User: The target is a beta-N-acetylhexosaminidase from Cyanobacteriota.

Target sequence: MAWVFSLSAECGTKQSEAEQFAQYFNQISWTISNGTHSQCRAEIFQDIEENWWCRVCPSGISEIGIDTPESAYLMTEIGIFLYHSLRFAPPFRYALVGMEVDEFRTYSELIEESALVFPGLVLAEAVWQATGSDSVFRSFSLGYVWKPYEGEVYRPLIASPDLKNKLDELLSVG

Starting nanobody, numbered sequentially along the chain: QVQLQESGGGLVQPGGSLRLSCAASGTTISTSAMGWYRQAPGKERELVASILSESLIMYAESVEGRFTISRDNVKNTLYLQMNSLKPEDTAMYYCRDTNSGSWGQGTQVTVSS

Backbone model:
């Protein structure tokens, strides 16, 4: 299974706002600490509630799974660059960086699960207020708050089926 | 009150260099993501470079390798060193502080032979 590391942003009901968001990210790139040049590829799509999203994938790296501690470090560095770039992006309602975060919550799901807080979750102030104004959120930029990003975590039991099997065998002893 | 004051623009020939400055007051640039934008006539304002720290710098592809963003935290001043200037770099250049959302008044850069 291919893992997709990305920034996903919900841009509201207007396609043109998601298009502007995508255009911004399609024009930027970084050189990360290992010397790799990474460009963003941004695509838009509409969710079941007819709200528009933009998915931003760093090329060459977004398909790497978190299967070693070094890959977690690389993904964390890219995540930090994505959030830095997000501070300068056109308007959006909420966003998250991570693995498999495409439309991680529709707007209705986000509102109904108002106690649900992800590290790295960025909310426009209006959305933050609609979710109950949880005090764990801190300033991200003007008009935006976030639960600060904590990086990506290497988890050996998720990353290695062999280790998971050995643990399951150990745990099955009666 | 946040105030951002750009300077250093001017008329320059292709291949030349300019250094833009943005003097900030009412905000601390060392704790804010700061950026340079530019706007050419008839175009939307675009991000050119941004900095949060010496290890967190971003450039637009069109200027990478030619422009260098930096800051002096003691003087609370943001800089943009622009080398190998091209006619397409002609624009009004603006400084922005993302914490306050403030913009400067802009400084004109014109690259013309």
């Amino acid at each position: 299974m291919a893992w997709v590391f990305s920034l996903s942003a919900e841009c509201g009901t207007k396609q043109s706002e998601a298009e502007q968001f995508a255009q911004y990210f399609n024009q930027i790139s970084w050189t990360i600490s290992n010397g790799t040049h990474s460009q963003c590829r941004a695509e838009i799509f509409q969710d079941i509630e007819e709200n528009w999203w933009c998915r931003v994938c760093p090329s060459g790296i977004s398909e790497i799974g978190i299967d070693t501690p070094e890959s977690a470090y690389l993904m964390t560095e890219i995540g930090i660059f994505l959030y830095h770039s997000l501070r300068f992006a056109p308007p959006f309602r909420y966003a998250l960086v991570g693995m498999e975060v495409d439309e991680f919550r529709t707007y209705s799901e986000l509102i109904e699960e108002s106690a649900l807080v992800f590290p790295g979750l960025v909310l426009a102030e209006a959305v933050w207020q609609a979710t109950g104004s949880d005090s764990v959120f801190r300033s991200f930029s003007l008009g935006y708050v976030w639960k600060p990003y904590e990086g990506e975590v290497y988890r050996p039991l998720i990353a290695s089926p062999d280790l998971k099997n050995k643990l399951d065998e150990l745990l099955s002893v009666g | 009150q946040v105030q951002l004051q750009e300077s250093g623009g001017g008329l320059v020939q292709p291949g030349g260099s300019l250094r833009l400055s943005c003097a900030a007051s009412g905000t601390t640039i060392s704790t804010s993501a700061m950026g340079w934008y530019r706007q050419a006539p008839g175009k939307e304002r675009e991000l050119v470079a941004s900095i949060l720290s010496e290890s967190l710098i971003m450039y637009a592809e069109s200027v990478e390798g030619r422009f260098t963003i930096s800051r002096d935290n003691v003087k609370n001043t943001l800089y943009l060193q622009m080398n190998s200037l091209k006619p397409e770099d002609t624009a009004m250049y603006y400084c922005r502080d993302t914490n306050s959302g403030s913009w400067g008044q802009g400084t004109q850069v014109t690259v013309s032979s």

Expert: All structures and outcomes here are computed from models of the interface, not measured.

User: What does S50→N + S55→G do to the nanobody?

Expert: Predicted affinity decreases sharply. In CDR2, S50 hydrogen-bonds to target H84 and rests against target F88, while S55 only grazes target F81. The mutant has no reliable pose, so its contacts are unknown. Asparagine may be too large for the serine's niche, though glycine could also loosen the loop.

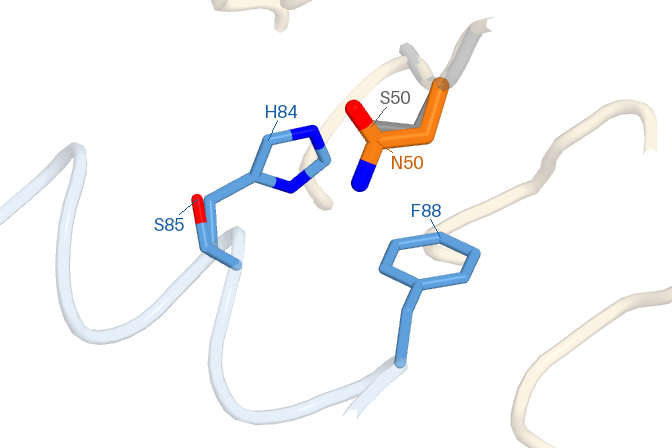
S50→N overlaid on the earlier pose near target H84, S85 and F88, with the old side chain gray, the new one orange and target residues blue. These views use one predicted model apiece and draw its polar contacts as dashes; the discussion ignores those that don't recur across predictions.

User: And S50→F + L56→F?

Expert: This pair is strongly disfavored by the calculation, and no dependable pose emerges. Phenylalanine cannot make the serine's hydrogen bond to target H84, and CDR2's L56 already lies against target I80 and F81. Two added rings plausibly crowd this helix.

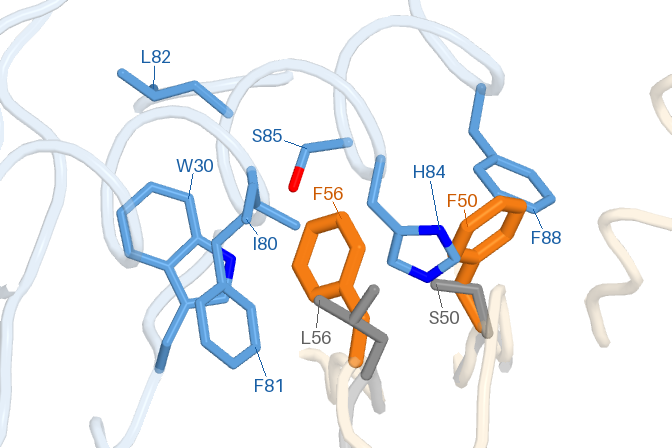
S50→F + L56→F overlaid on the earlier pose, with target I80, F81, H84 and F88.

User: What about T98→G + N99→R in CDR3?

Expert: Predicted binding is reduced. T98 contacts target F88 and makes a backbone hydrogen bond with target L142. Glycine loses both, perhaps because it lacks a side chain and makes the loop more flexible. Arginine adds nothing evident, merely brushing L142 as the asparagine does.

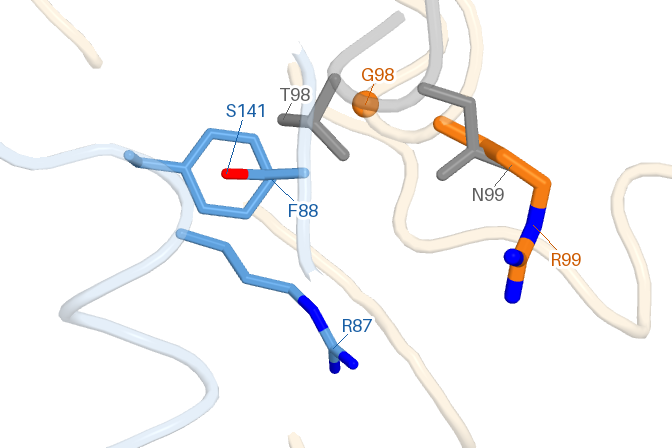
T98→G + N99→R beside target R87, F88 and S141.

User: How does L52→S + G101→Y fare?

Expert: It is predicted to impair binding severely, and the model cannot place it with confidence. L52 in CDR2 only skims target H84 and R87, and G101 in CDR3 skims target L142. Such light contacts don't explain the loss; altered loop shape is one possibility.

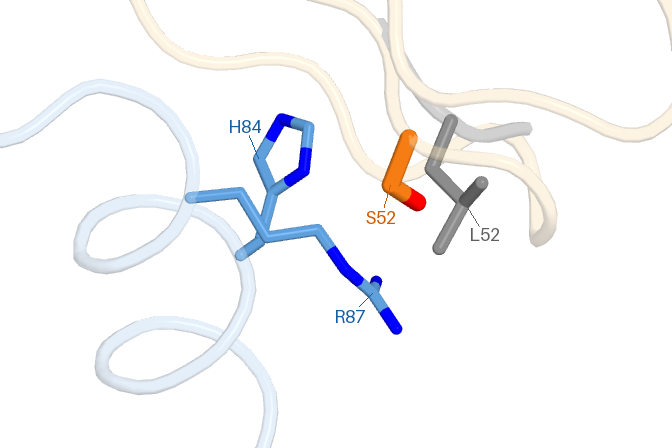
L52→S overlaid on the earlier pose, near target H84 and R87.

User: What happens with S50→Y + S100→D?

Expert: Predicted affinity drops steeply, again without a trustworthy pose. Tyrosine keeps a hydroxyl but holds it much farther out than serine, probably too far for the same bond to target H84. The aspartate, which adds a charge to CDR3 near target L142, could contribute too.

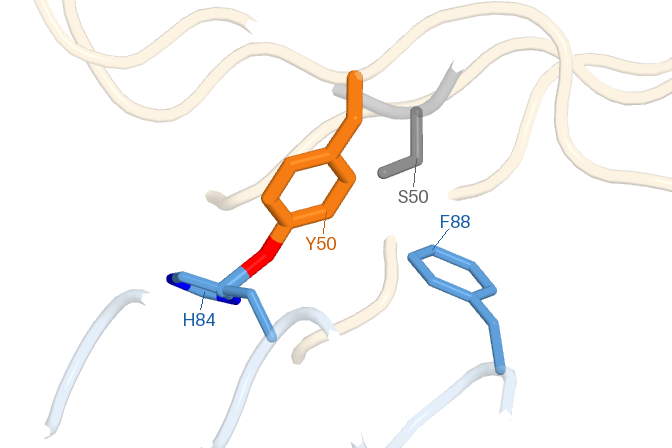
S50→Y with target H84 and F88.

User: And M34→Y + R96→P?

Expert: The calculation heavily disfavors it and settles on no pose. M34 in CDR1 hardly reaches target F88, and R96 at the base of CDR3 has no consistent target contact. The damage may be internal, since position 34 usually faces the nanobody's core and proline disrupts strands.

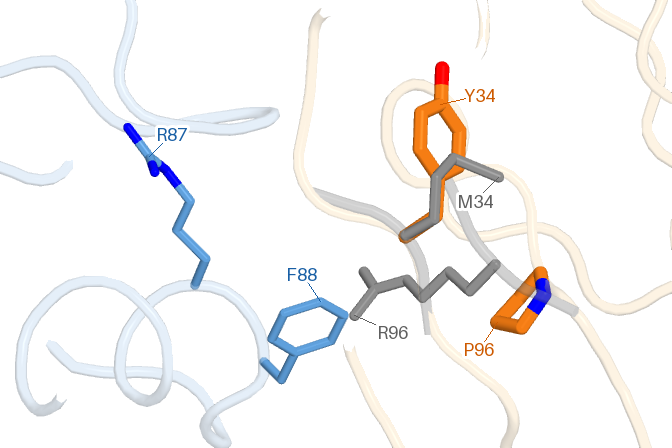
M34→Y + R96→P overlaid on the earlier pose, near target R87 and F88.

User: What does A33→Y + I57→T give?

Expert: Predicted affinity decreases. In CDR1, Y33 keeps alanine's contact with target F88 and gains packing and a hydrogen bond with target R87. T57 in CDR2 stays peripheral, and binder M58 now reaches F88. However, framework Y37 loses its hydrogen bond to the F88 backbone, suggesting that the new contacts come at the cost of a shifted fit.

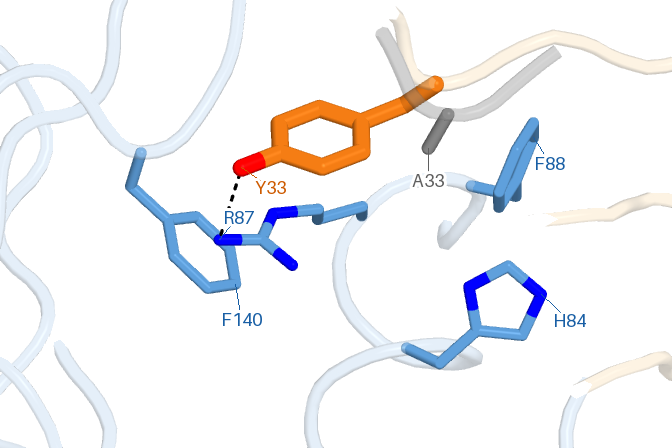
A33→Y among target H84, R87, F88 and F140.

User: How about A33→L + G35→P?

Expert: Predicted binding is greatly reduced, with no credible pose. A33 sits against target F88 and G35 lies at that ring's edge. Leucine may crowd the ring, while proline may distort the strand beneath it.

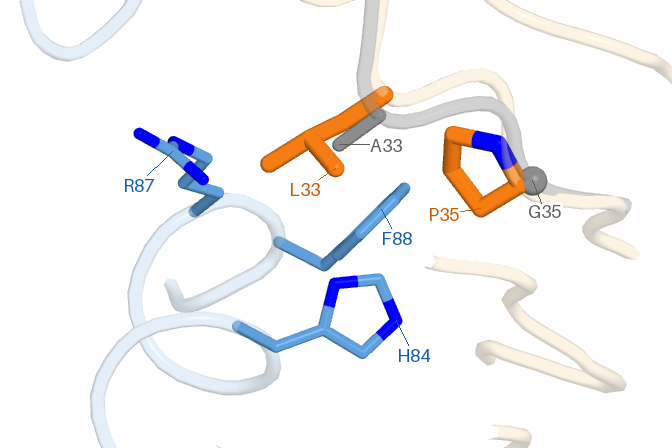
A33→L + G35→P overlaid on the earlier pose, with target H84, R87 and F88.

User: And S50→N + I51→Y?

Expert: A large loss of affinity is predicted, and the pose is unresolved. I51 makes only glancing contact with target H84. Every mutant so far that replaces S50 fares this way, which suggests a need for a small hydroxyl side chain, although each carries a second edit.

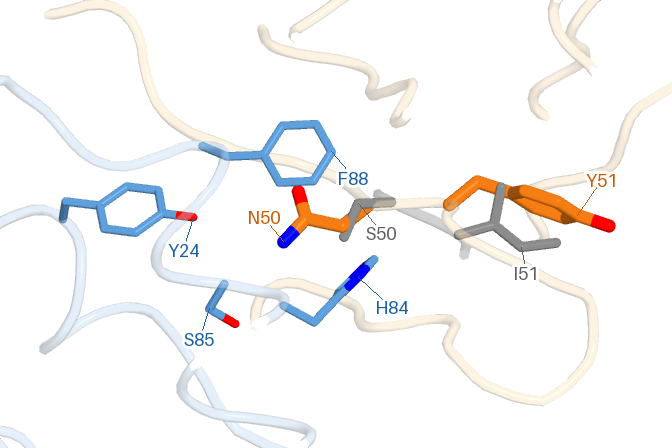
S50→N + I51→Y near target Y24, H84, S85 and F88.

User: What about M34→L + M58→T?

Expert: Predicted binding is improved, and this mutant replaces the starting design as the incumbent. L34 remains marginal to target F88. In CDR2, M58 touches target I28, W30 and S85, whereas threonine keeps only I28. The contacts don't explain the gain; a shorter, branched residue may fit more easily, or leucine may suit the nanobody's core.

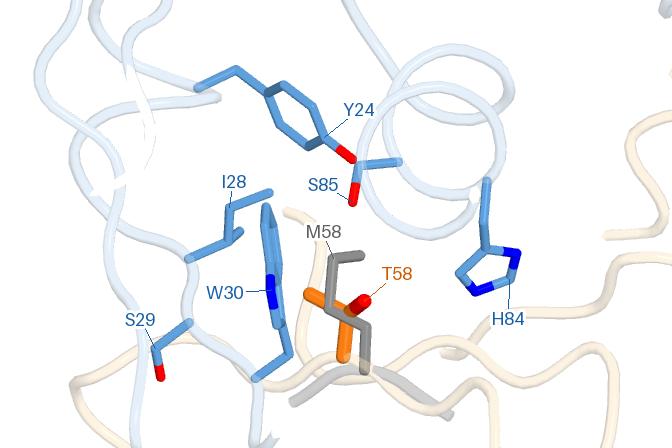
M58→T with target I28, W30, H84 and S85.

User: What does T58→V + T98→A do on that background?

Expert: Predicted affinity increases, so both edits carry forward. Valine swaps threonine's hydroxyl for a methyl and adds target W30 and H84 to the I28 contact, as might be expected in a largely hydrophobic patch. A98 preserves the contacts with target R87 and F88 and the backbone bond to target L142, so threonine's hydroxyl seems dispensable. Binder N99 also gains a backbone bond to L142.

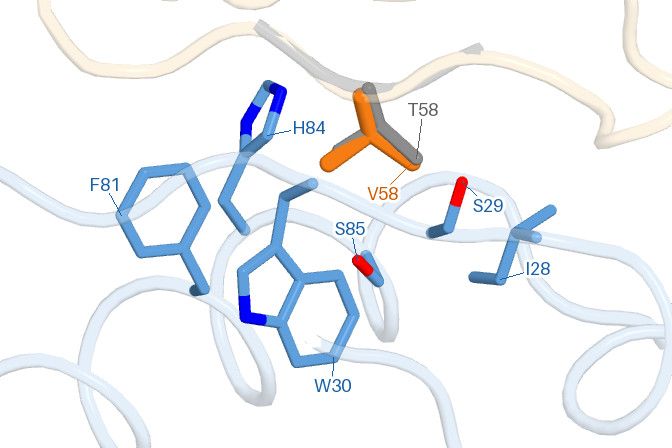
T58→V among target I28, W30, F81 and H84.

User: And L56→I + N99→Y?

Expert: The calculation favors this pair, making it the new incumbent. I56 retains target I80 and F81 and adds H84. Y99 keeps the backbone bond to target L142 and lays its ring against target R87 and F140, a natural setting for an aromatic. Binder L52 also settles against target H84 and V173. Either edit, or both, could supply the gain.

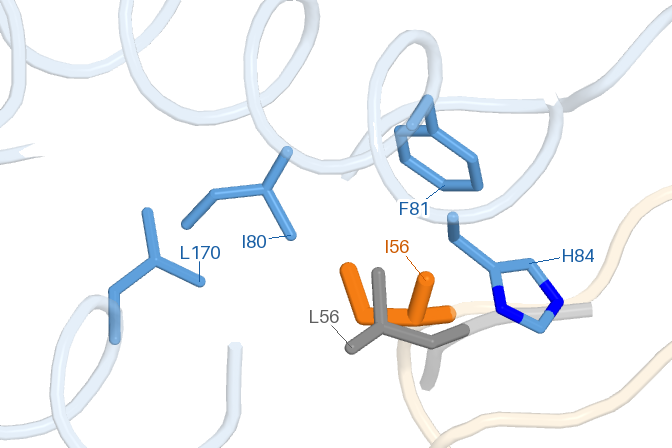
L56→I beside target I80, F81, H84 and L170.

User: How does I56→L + R96→L compare?

Expert: It is predicted to impair binding substantially. L96 gains contact with target F88, but L56 loses target H84, binder L52 loses target V173, and Y99 loses its backbone bond to target L142. Leucine at 56 is tolerated in earlier incumbents, so removing R96, which may support CDR3, is a plausible but unproven cause.

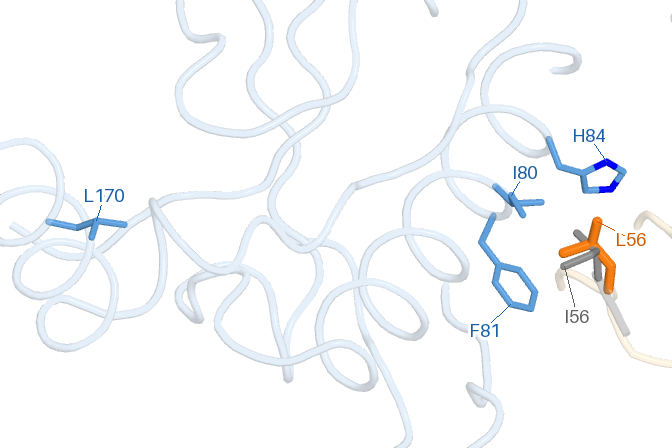
I56→L beside target I80, F81, H84 and L170.

User: What about V58→M + Y59→H?

Expert: Predicted affinity falls far below the incumbent's. Methionine keeps target I28 and reaches S85 but gives up W30, F81 and H84. H59 loses the backbone hydrogen bond that CDR2's Y59 makes with target S29. Framework E61 gains a bond to target Q39, yet E64 loses its bond to S29 and L52 leaves target V173. The nanobody appears to sit less well along the target strand.

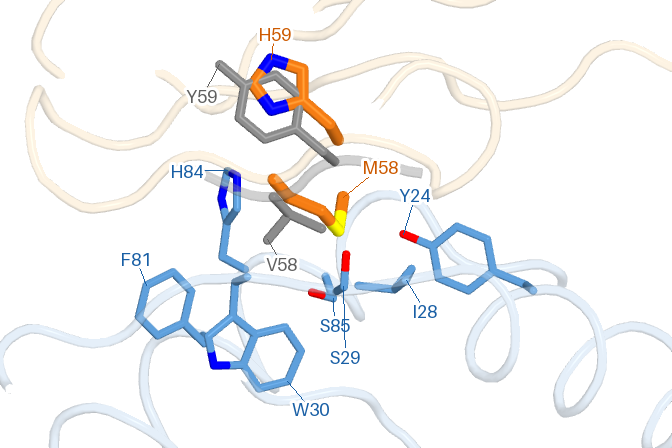
V58→M + Y59→H with target I28, S29, W30, F81 and H84.

User: And I57→D + Y59→N?

Expert: Predicted binding is markedly reduced. N59 preserves the backbone bond to target S29, so that bond alone is not enough. D57 loses isoleucine's faint contacts with target W30 and F81. Binder I56 leaves target I80 and H84, while L52 shifts from target V173 to I80 and F81. CDR2 seems to rearrange, perhaps because a charge is unwelcome near this hydrophobic surface or the tyrosine helps support the loop.

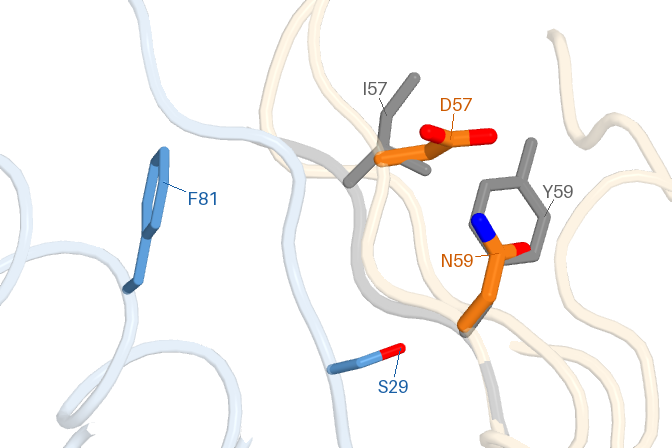
I57→D + Y59→N near target S29 and F81.

User: Which design comes out best overall?

Expert: The incumbent carrying M34→L + L56→I + M58→V + T98→A + N99→Y. Its predicted binding is greatly improved over the start, and its interface is modelled with confidence.

Its sequence: QVQLQESGGGLVQPGGSLRLSCAASGTTISTSALGWYRQAPGKERELVASILSESIIVYAESVEGRFTISRDNVKNTLYLQMNSLKPEDTAMYYCRDAYSGSWGQGTQVTVSS

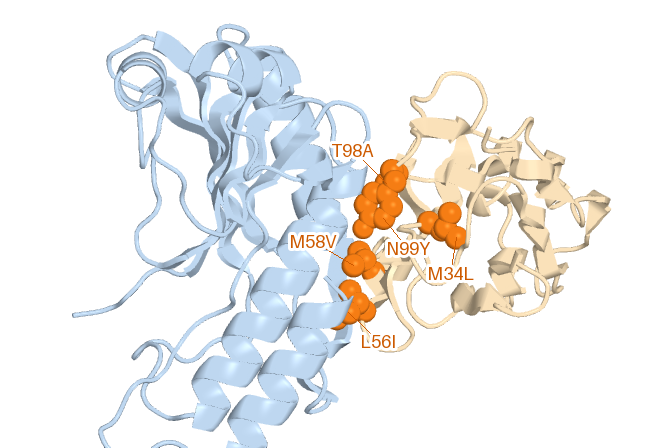
The final complex, with the target pale blue, the nanobody pale orange and side chains that differ from the start as orange spheres.

User: What does this target want from a binder?

Expert: The predictions favor a close fit around target F88 and H84. Binder A33, Y37, L47, S50 and A98 surround F88, with Y37 hydrogen-bonding to its backbone and S50 to H84. Positions 33, 50 and 98 do best with small side chains, though 98 seems to need more than glycine.

Branched hydrophobic residues suit CDR2: L52 against target H84 and V173, I56 against I80, F81 and H84, and V58 against I28, W30, F81 and H84. An aromatic at binder 99 covers target R87 and F140. Backbone hydrogen bonds secure the edges, from binder 98 and 99 to target L142, Y59 to S29 and E61 to Q27, while binder E64 bonds to target S29 and H37.

Because the edits come in pairs, the cautions are provisional. The calculations disfavor mutants with larger residues at binder 33 or 50, proline at 35 or 96, or aspartate at 57, and those that replace Y59 or R96.